Residue replacements in an antibody Fv designed against a Nostocaceae flagellin

The target is flagellin from Nostocaceae, possibly a single domain of it: MAEPTLAAVFGANATQDANTLTISKADLTGLTASANNTAESLLVAIILQAKLSLNATNFDSNIDQSIVVDTGYTSFITRGTDNTGYRTDQLTVSLSKVDTNSTINPDNY

The starting binder is an antibody Fv: VH: EVQLQQSGPELVKPGASVKISCKASGYTFTDYTMNWVKQSHGKNLEWIGLIDPGNGGTRYNQKFKGKATLTVDKSSRTAYMELLSLTSEDSAVYYCARYPQYPGDEDVWGAGTTVTVSS VL: DIQMTQTTSSLSASLGDRVTISCRASQDIDKRLHWYQQKPDGTVNLLIFYSSDLQSGVPSRFSGSGSGTDYSLTISNLEQEDIATYFCQQNESVPLTFGGGTKLEIK

Folding the sequences together gives this model.
Amino acid sequence: MAEPTLAAVFGANATQDANTLTISKADLTGLTASANNTAESLLVAIILQAKLSLNATNFDSNIDQSIVVDTGYTSFITRGTDNTGYRTDQLTVSLSKVDTNSTINPDNY
Amino acid sequence: EVQLQQSGPELVKPGASVKISCKASGYTFTDYTMNWVKQSHGKNLEWIGLIDPGNGGTRYNQKFKGKATLTVDKSSRTAYMELLSLTSEDSAVYYCARYPQYPGDEDVWGAGTTVTVSS
Amino acid sequence: DIQMTQTTSSLSASLGDRVTISCRASQDIDKRLHWYQQKPDGTVNLLIFYSSDLQSGVPSRFSGSGSGTDYSLTISNLEQEDIATYFCQQNESVPLTFGGGTKLEIK
Repeated sequence: MAEPTLAAVFGANATQDANTLTISKADLTGLTASANNTAESLLVAIILQAKLSLNATNFDSNIDQSIVVDTGYTSFITRGTDNTGYRTDQLTVSLSKVDTNSTINPDNY
Repeated sequence: EVQLQQSGPELVKPGASVKISCKASGYTFTDYTMNWVKQSHGKNLEWIGLIDPGNGGTRYNQKFKGKATLTVDKSSRTAYMELLSLTSEDSAVYYCARYPQYPGDEDVWGAGTTVTVSS
Repeated sequence: DIQMTQTTSSLSASLGDRVTISCRASQDIDKRLHWYQQKPDGTVNLLIFYSSDLQSGVPSRFSGSGSGTDYSLTISNLEQEDIATYFCQQNESVPLTFGGGTKLEIK
């Protein structure tokens, strides 16, 4: 098994160099790509794309996978001065590495 | 330890009202909504609604609008449900529940409060 | 409102059996489905959330499956403590709604 690929995590046309990570918006399933996508919309699309490959099933069969993105609880709250009802959907990110008593460091995954 | 302590049984007459309580402990009261559930005939469960203690906001099952009123007292960490214009159809066990919202949360229900409407 | 249907209201099984309890939603709920256990003393416990995810502290002999409108709870290797009524609940939208419950007895 091998590290999850850039394409598997970020979409088929994802590339990188020493300074940049490039993600094609067209590869982000569920996103309607636009020059005006909000930052939050893009973040949601990237996380949902990563979740397609970084799932628990793949984690159990690939020791080189360190990250699992999973669905958590759905809850219902109120917000704002009018107490408008909202639904909160949760995604969880679990980061697993050999136990060496270290903090979260991106370089170690 | 998350705990929800509900008030004791109520025996009331038709047409009256009743207010039951749910005292929360072991967590930050204002971080979670409090849900209320009716159980009729020892079986049928119906979600009544929720209250957000942080802002007092409520969401109701339309079936219970006008029947149930949800409030909180943040200082005593207590949620309340008032039932109005009681009829025999309101005889039930009423639960408060804190549903899980964050990873690692417990699912916590109170023990229930029996309301009996009898003429 | 989303209606939840559990067509089996009661069932009997033997210790060690595998049982499956069904729940159907009146519309797609996209796996926003809980399974609850209510013991004879009235105690309510969450078993499964998001259709198939096991709540912390729940024995692995409980499992959930399903998507869209059709969901099920499976109990393998049935034990005496599993005598209870089992409810599904959708949390796709308000009002949250429950199935009618399935009472499980050990014969």

Binder residues carry H: for the heavy chain or L: for the light chain, target residues have no prefix, and numbering is sequential along each chain. The site covers the target's strand residues D70 to R79, G85 to Q90 and T92, plus the loop residue N83. All structures and binding effects here are computed, not measured. Each candidate is made from, and compared with, the best design so far, called the parent sequence.

Problem: How does L:E92P affect recognition of the target?

Solution: Recognition is predicted to suffer greatly. L:E92, in CDR-L3, forms a salt bridge with R87 and hydrogen bonds to it through its own backbone, whereas the candidate cannot be placed reliably on the target. Proline removes the charge and constrains the loop, and either could undo this pairing.

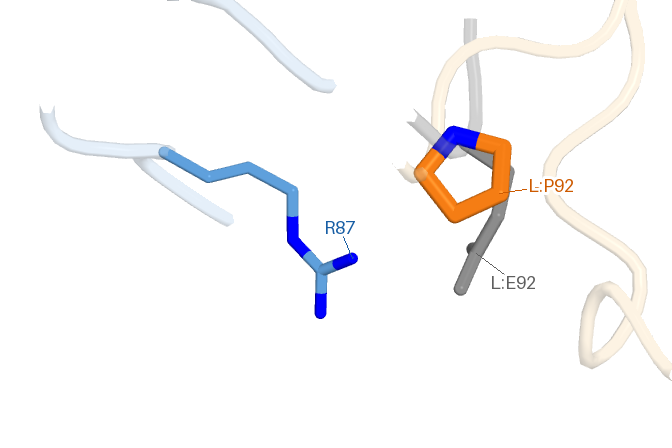
L:E92P beside R87, with the old side chain gray, the new one orange and target residues blue. The close-ups each come from a single predicted structure, whose polar contacts are dashed; a bond that most other predictions lack is treated as absent in the text.

Problem: Which better describes H:Q101Y/L:D53K, a stronger binder than the parent sequence or a weaker one?

Solution: A stronger one, as modelled. In CDR-H3, tyrosine keeps the contact with S75 and the backbone hydrogen bond to Q90, and now also rests against Q90. In CDR-L2, an aspartate uncomfortably close to D70 becomes a lysine that forms a salt bridge with it and touches T71. H:D52 loses its bond to the T78 backbone, and H:P103 leaves Q90. Either replacement could account for the gain, and both enter the parent sequence.

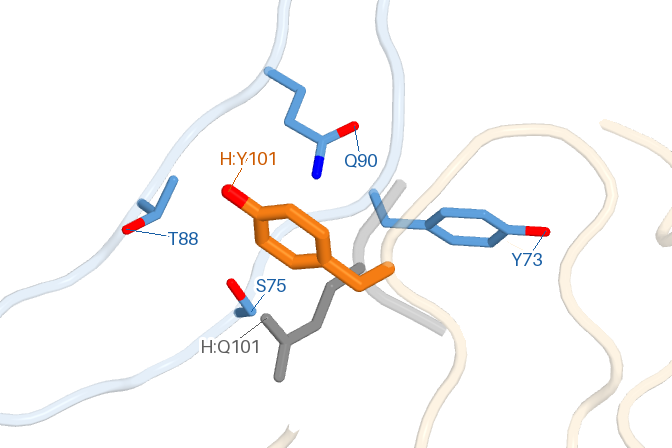
H:Q101Y with Y73, S75, T88 and Q90.

Problem: Does H:N55T lose or gain affinity?

Solution: Neither, by prediction. The CDR-H2 asparagine hydrogen bonds to the backbone and side chain of T78, while threonine only grazes T78 and N83, and H:D52 also lets go of T78. These bonds seem to add little net benefit, perhaps because water can replace them. The parent sequence is unchanged.

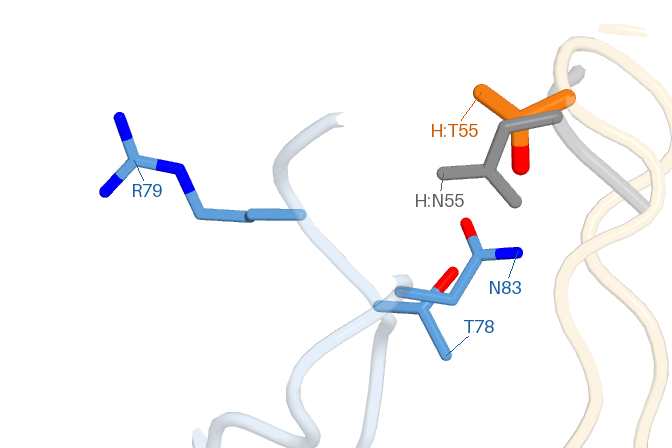
H:N55T with T78, R79 and N83.

Problem: Is H:L50F/L:S93G expected to enhance or reduce affinity?

Solution: It is expected to reduce it sharply. In CDR-H2, leucine lies against F76, and phenylalanine extends to I77 and T78 as well. In CDR-L3, serine and glycine alike just brush F76. H:P103 gains contact with Q90 and T92, but H:R59 loses its hydrogen bond to the Y86 backbone. The ring may crowd the interface, or glycine may loosen its loop.

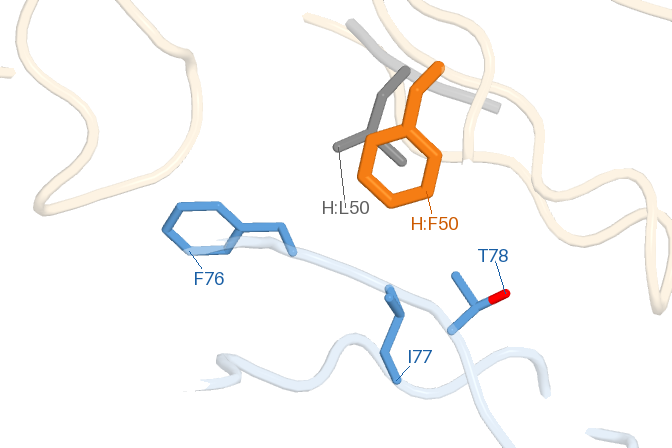
H:L50F with F76, I77 and T78.

Problem: What does L:R32F do to recognition?

Solution: Predicted recognition looks essentially the same. This CDR-L1 arginine forms a salt bridge with D89 but also presses against the positively charged R87. Phenylalanine lies against T74 and R87, giving up attraction and repulsion together, which may roughly cancel. Arginine stays.

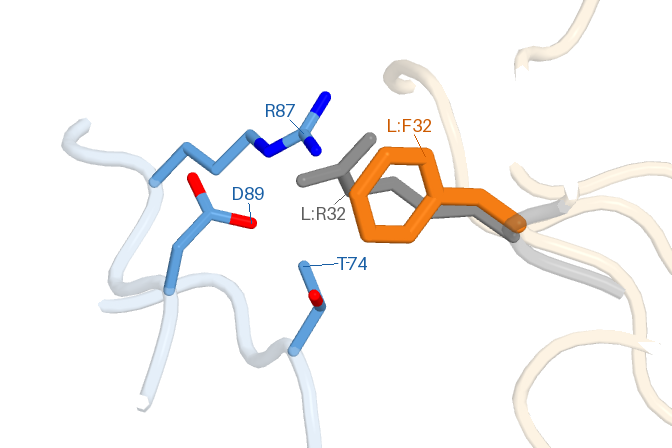
L:R32F with T74, R87 and D89.

Problem: Is H:L50W/L:Q55Y a stronger or a weaker binder than the parent sequence?

Solution: A far weaker one in the prediction, with no dependable arrangement on the target. In the parent sequence, H:L50 meets F76 and L:Q55, in CDR-L2, hydrogen bonds to Y73. Both replacements add bulk where there may be little room, though their effects cannot be separated.

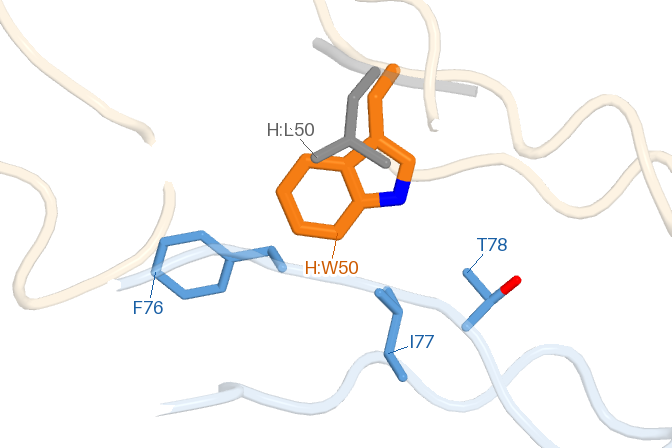
H:L50W with F76, I77 and T78.

Problem: Does L:R32S/L:N91M lose or gain affinity?

Solution: Neither gain nor loss is predicted. Serine trades the D89 salt bridge and the repulsion from R87 for a hydrogen bond to R87. In CDR-L3, methionine gives up the asparagine's bond to the T74 backbone and only skims T74, F76 and R87. Neither original side chain appears essential, but the pair is not adopted.

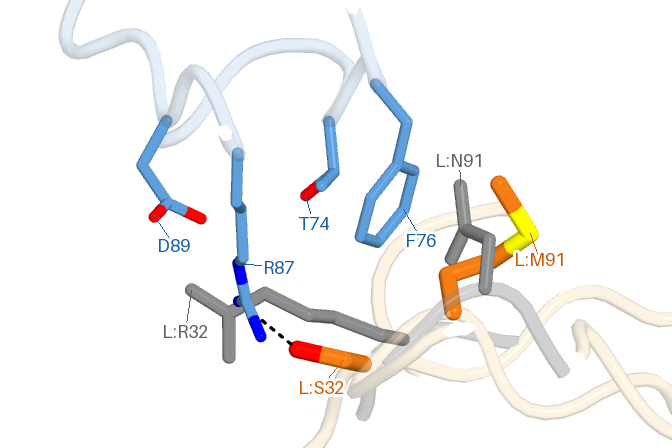
L:R32S/L:N91M with T74, F76, R87 and D89.

Problem: Should H:G57P/H:P100Y be expected to enhance or reduce affinity?

Solution: A large reduction is expected, and the modelled complex is too uncertain to interpret. In the parent sequence, H:G57 in CDR-H2 sits at the edge of T78 and N83, while H:P100 in CDR-H3 rests on Y73. Adding one proline and removing another could reshape either loop.

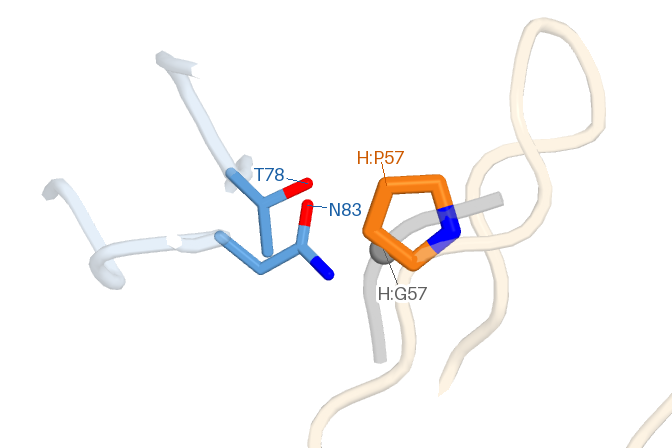
H:G57P with T78 and N83.

Problem: How does L:K53W affect recognition?

Solution: Recognition is predicted to suffer badly. Tryptophan lies against D70 but loses the lysine's salt bridge to it and the contact with T71. Since the earlier gain came with replacing aspartate here, this position seems to favor a positive charge opposite D70.

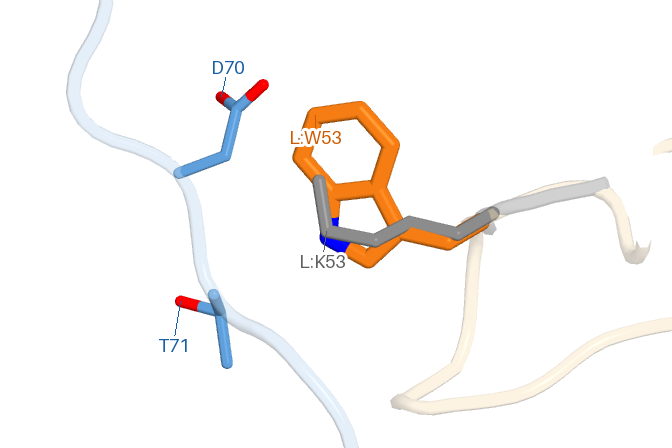
L:K53W with D70 and T71.

Problem: Which better describes H:T33Y/L:R32P, stronger or weaker?

Solution: Weaker, as computed. In CDR-H1, tyrosine keeps the threonine's contact with I77 and adds a hydrogen bond to the T78 backbone, while H:D52 and H:N55 lose their bonds to T78 and H:R59 gains contact with F76. Proline drops the D89 salt bridge and hardly reaches T74 and R87. Other candidates give up L:R32 without predicted harm, so proline's rigidity or tyrosine's bulk is the likelier cause.

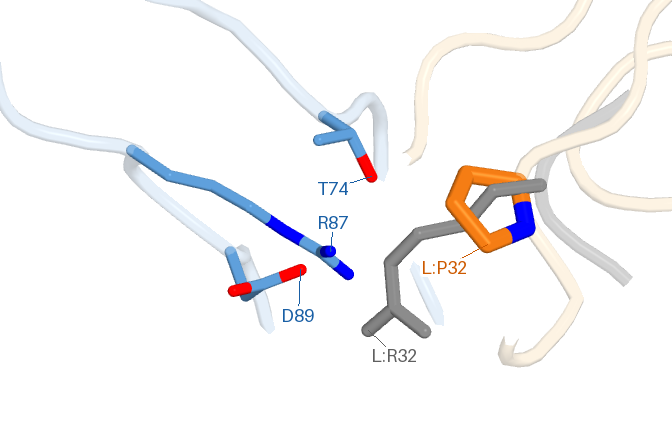
L:R32P with T74, R87 and D89.

Problem: Does H:G57L lose or gain affinity?

Solution: It loses predicted affinity. Where glycine scarcely meets the target, leucine reaches T78, T81 and D82, and H:N55 loses its bond to the T78 backbone. That bond seems dispensable in H:N55T, so the cost may lie in straining a loop shape that suits glycine.

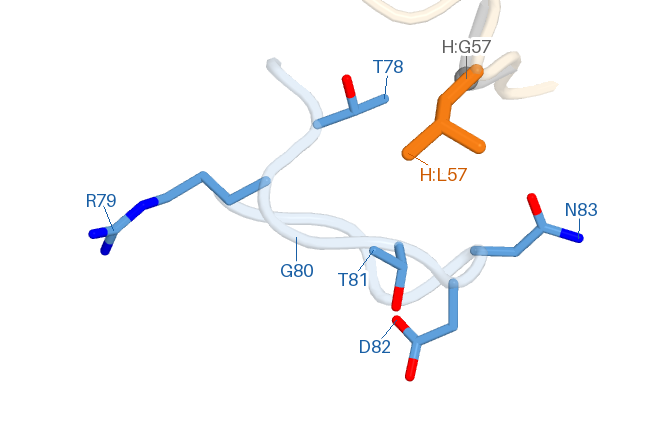
H:G57L with target residues T78 through N83.

Problem: Is L:F49W expected to enhance or reduce affinity?

Solution: It is expected to enhance it. This framework phenylalanine covers G72 and Y73, and tryptophan extends the coverage to T71. Because G72 has no side chain, a broad ring can plausibly lie close against the strand. The gain comes even though L:N91 loses its bond to the T74 backbone, and L:W49 joins the parent sequence.

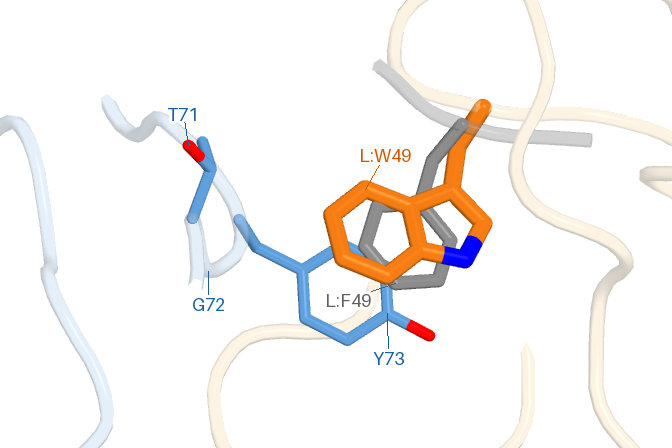
L:F49W with T71, G72 and Y73.

Problem: What does L:L96F do to recognition?

Solution: Modelled recognition suffers. Both side chains at this CDR-L3 position touch F76, but with phenylalanine H:L50 loses F76, and H:R59 loses its contact with T78 and its bond to the Y86 backbone. L:N91 gains contact with F76 and a backbone hydrogen bond to R87. The larger ring probably displaces heavy-chain neighbors that already fit well.

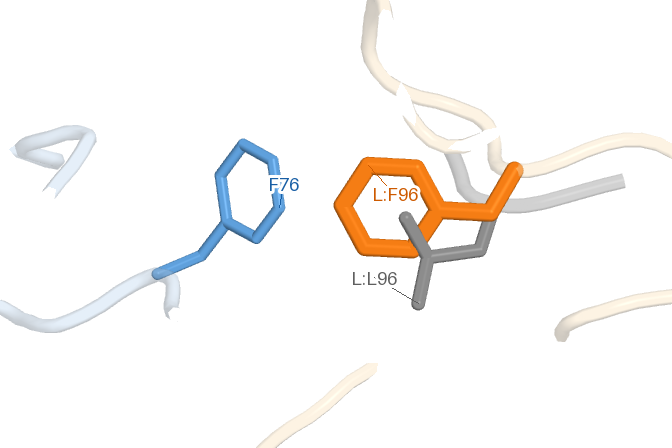
L:L96F beside F76.

Problem: Is L:W49R a stronger or a weaker binder than the parent sequence?

Solution: It is predicted to be much weaker. Arginine touches and hydrogen bonds to Y73 but leaves T71 and G72. L:Y50 shifts from T71 to Y73 and bonds to the T74 backbone, while L:Q55 loses its bond to Y73. A flexible, charged side chain appears to be a poor substitute for a flat ring here.

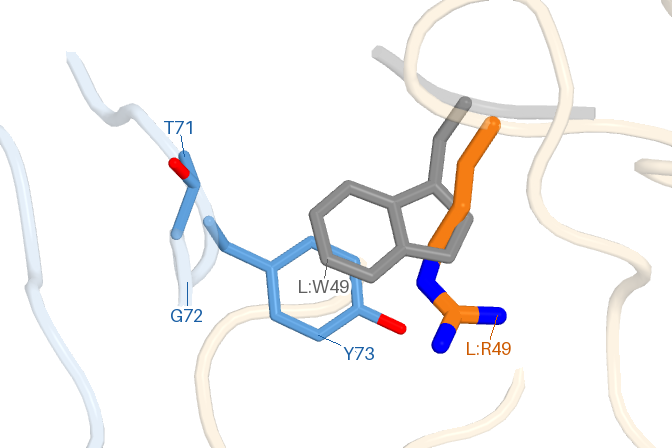
L:W49R with T71, G72 and Y73.

Problem: Does H:N55T/L:W49V lose or gain affinity?

Solution: It loses affinity in the prediction. Threonine keeps a hydrogen bond to T78 but not the one to its backbone, and valine reaches only Y73, leaving T71 and G72. H:N55T alone makes little difference in the earlier parent sequence, so losing the ring is the more probable cause.

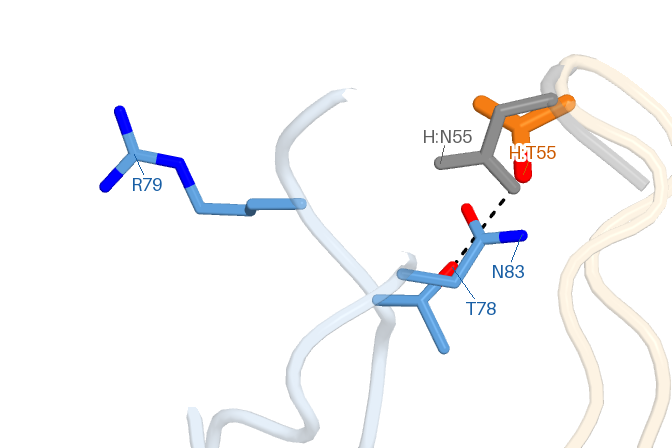
H:N55T with T78, R79 and N83.

Problem: Is H:G57T expected to enhance or reduce affinity?

Solution: A reduction is expected. Threonine makes the close contact with T78 that glycine lacks, including a hydrogen bond, but H:N55 loses its bonds to T78 and L:R32 loses one to T74. With polar threonine and nonpolar leucine both faring worse, the loop probably benefits from glycine's small size or backbone freedom.

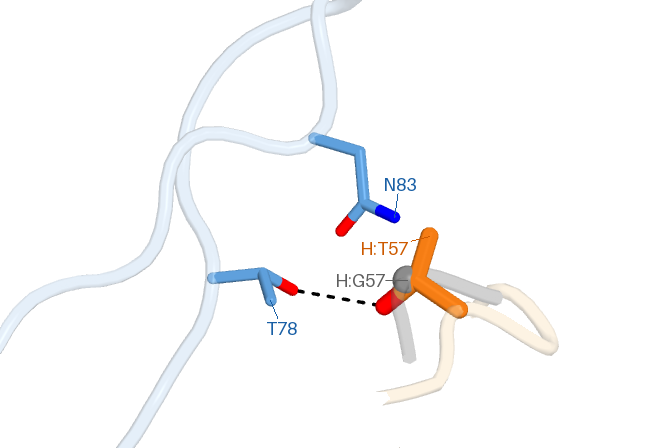
H:G57T with T78 and N83.

Problem: How does H:P103F/H:D105A affect recognition?

Solution: Predicted recognition falls steeply, and no trustworthy placement emerges. These CDR-H3 residues make only glancing contact in the parent sequence, H:P103 with T92 and H:D105 with Y73. Such contacts do not explain the loss; one or both residues may instead support the loop's shape.

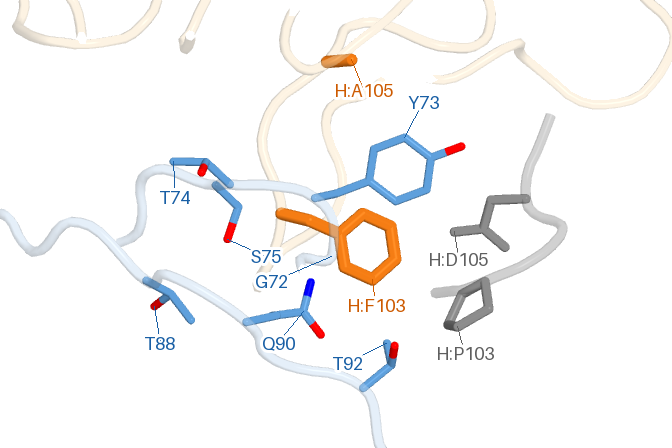
H:P103F/H:D105A laid onto the parent sequence's pose, with G72, Y73, T74, S75, T88, Q90 and T92.

Problem: Which better describes L:Q55W, stronger or weaker?

Solution: Weaker, as modelled. Tryptophan replaces the glutamine's hydrogen bond to Y73 with simple contact. H:P103 and L:H34 also reach Y73, and L:N91 regains its bond to the T74 backbone, but H:Y101 no longer rests against Q90. As with the tyrosine tried earlier, a large ring may suit this spot less well than a slender polar side chain.

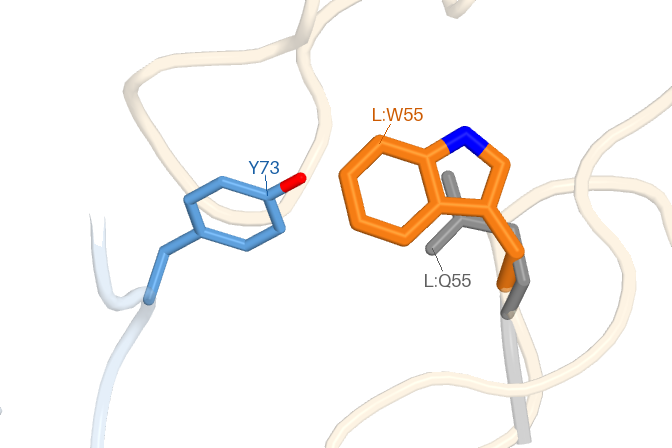
L:Q55W beside Y73.

The best design overall carries H:Q101Y/L:F49W/L:D53K, has a confidently modelled interface and is predicted to bind better than the start: VH: EVQLQQSGPELVKPGASVKISCKASGYTFTDYTMNWVKQSHGKNLEWIGLIDPGNGGTRYNQKFKGKATLTVDKSSRTAYMELLSLTSEDSAVYYCARYPYYPGDEDVWGAGTTVTVSS VL: DIQMTQTTSSLSASLGDRVTISCRASQDIDKRLHWYQQKPDGTVNLLIWYSSKLQSGVPSRFSGSGSGTDYSLTISNLEQEDIATYFCQQNESVPLTFGGGTKLEIK

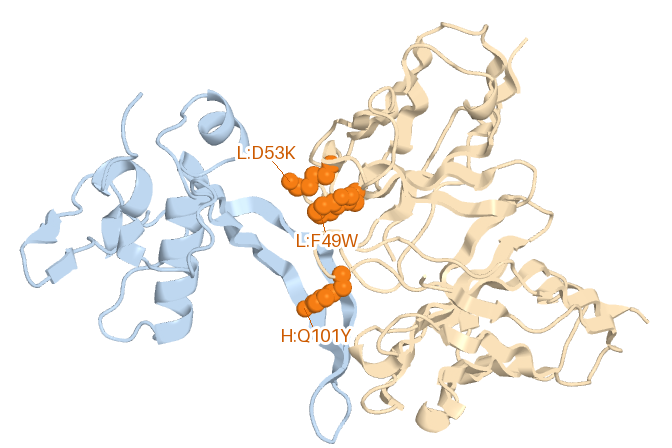
The final complex, with the target pale blue, the binder pale orange and side chains that differ from the start as orange spheres.

For this target, the predictions favor a positive side chain at L:53 opposite D70, a broad aromatic ring at L:49 across T71 to Y73, and an acidic residue at L:92 facing R87. They also favor glutamine at L:55 to hydrogen bond with Y73. Tyrosine at H:101 fits against S75 and Q90, although its own contribution is not isolated. Around F76, they favor moderate aliphatic side chains, with leucines at H:50 and L:96 alongside L:V94, and H:R59 left free to bond to the Y86 backbone.

L:32 and H:55 appear to tolerate some change, as may L:91. The predictions disfavor larger rings around F76 or at L:55, any of the tested side chains in place of H:G57, and the candidates that add or remove loop prolines. Added contacts look most useful when the neighboring residues can keep their fit.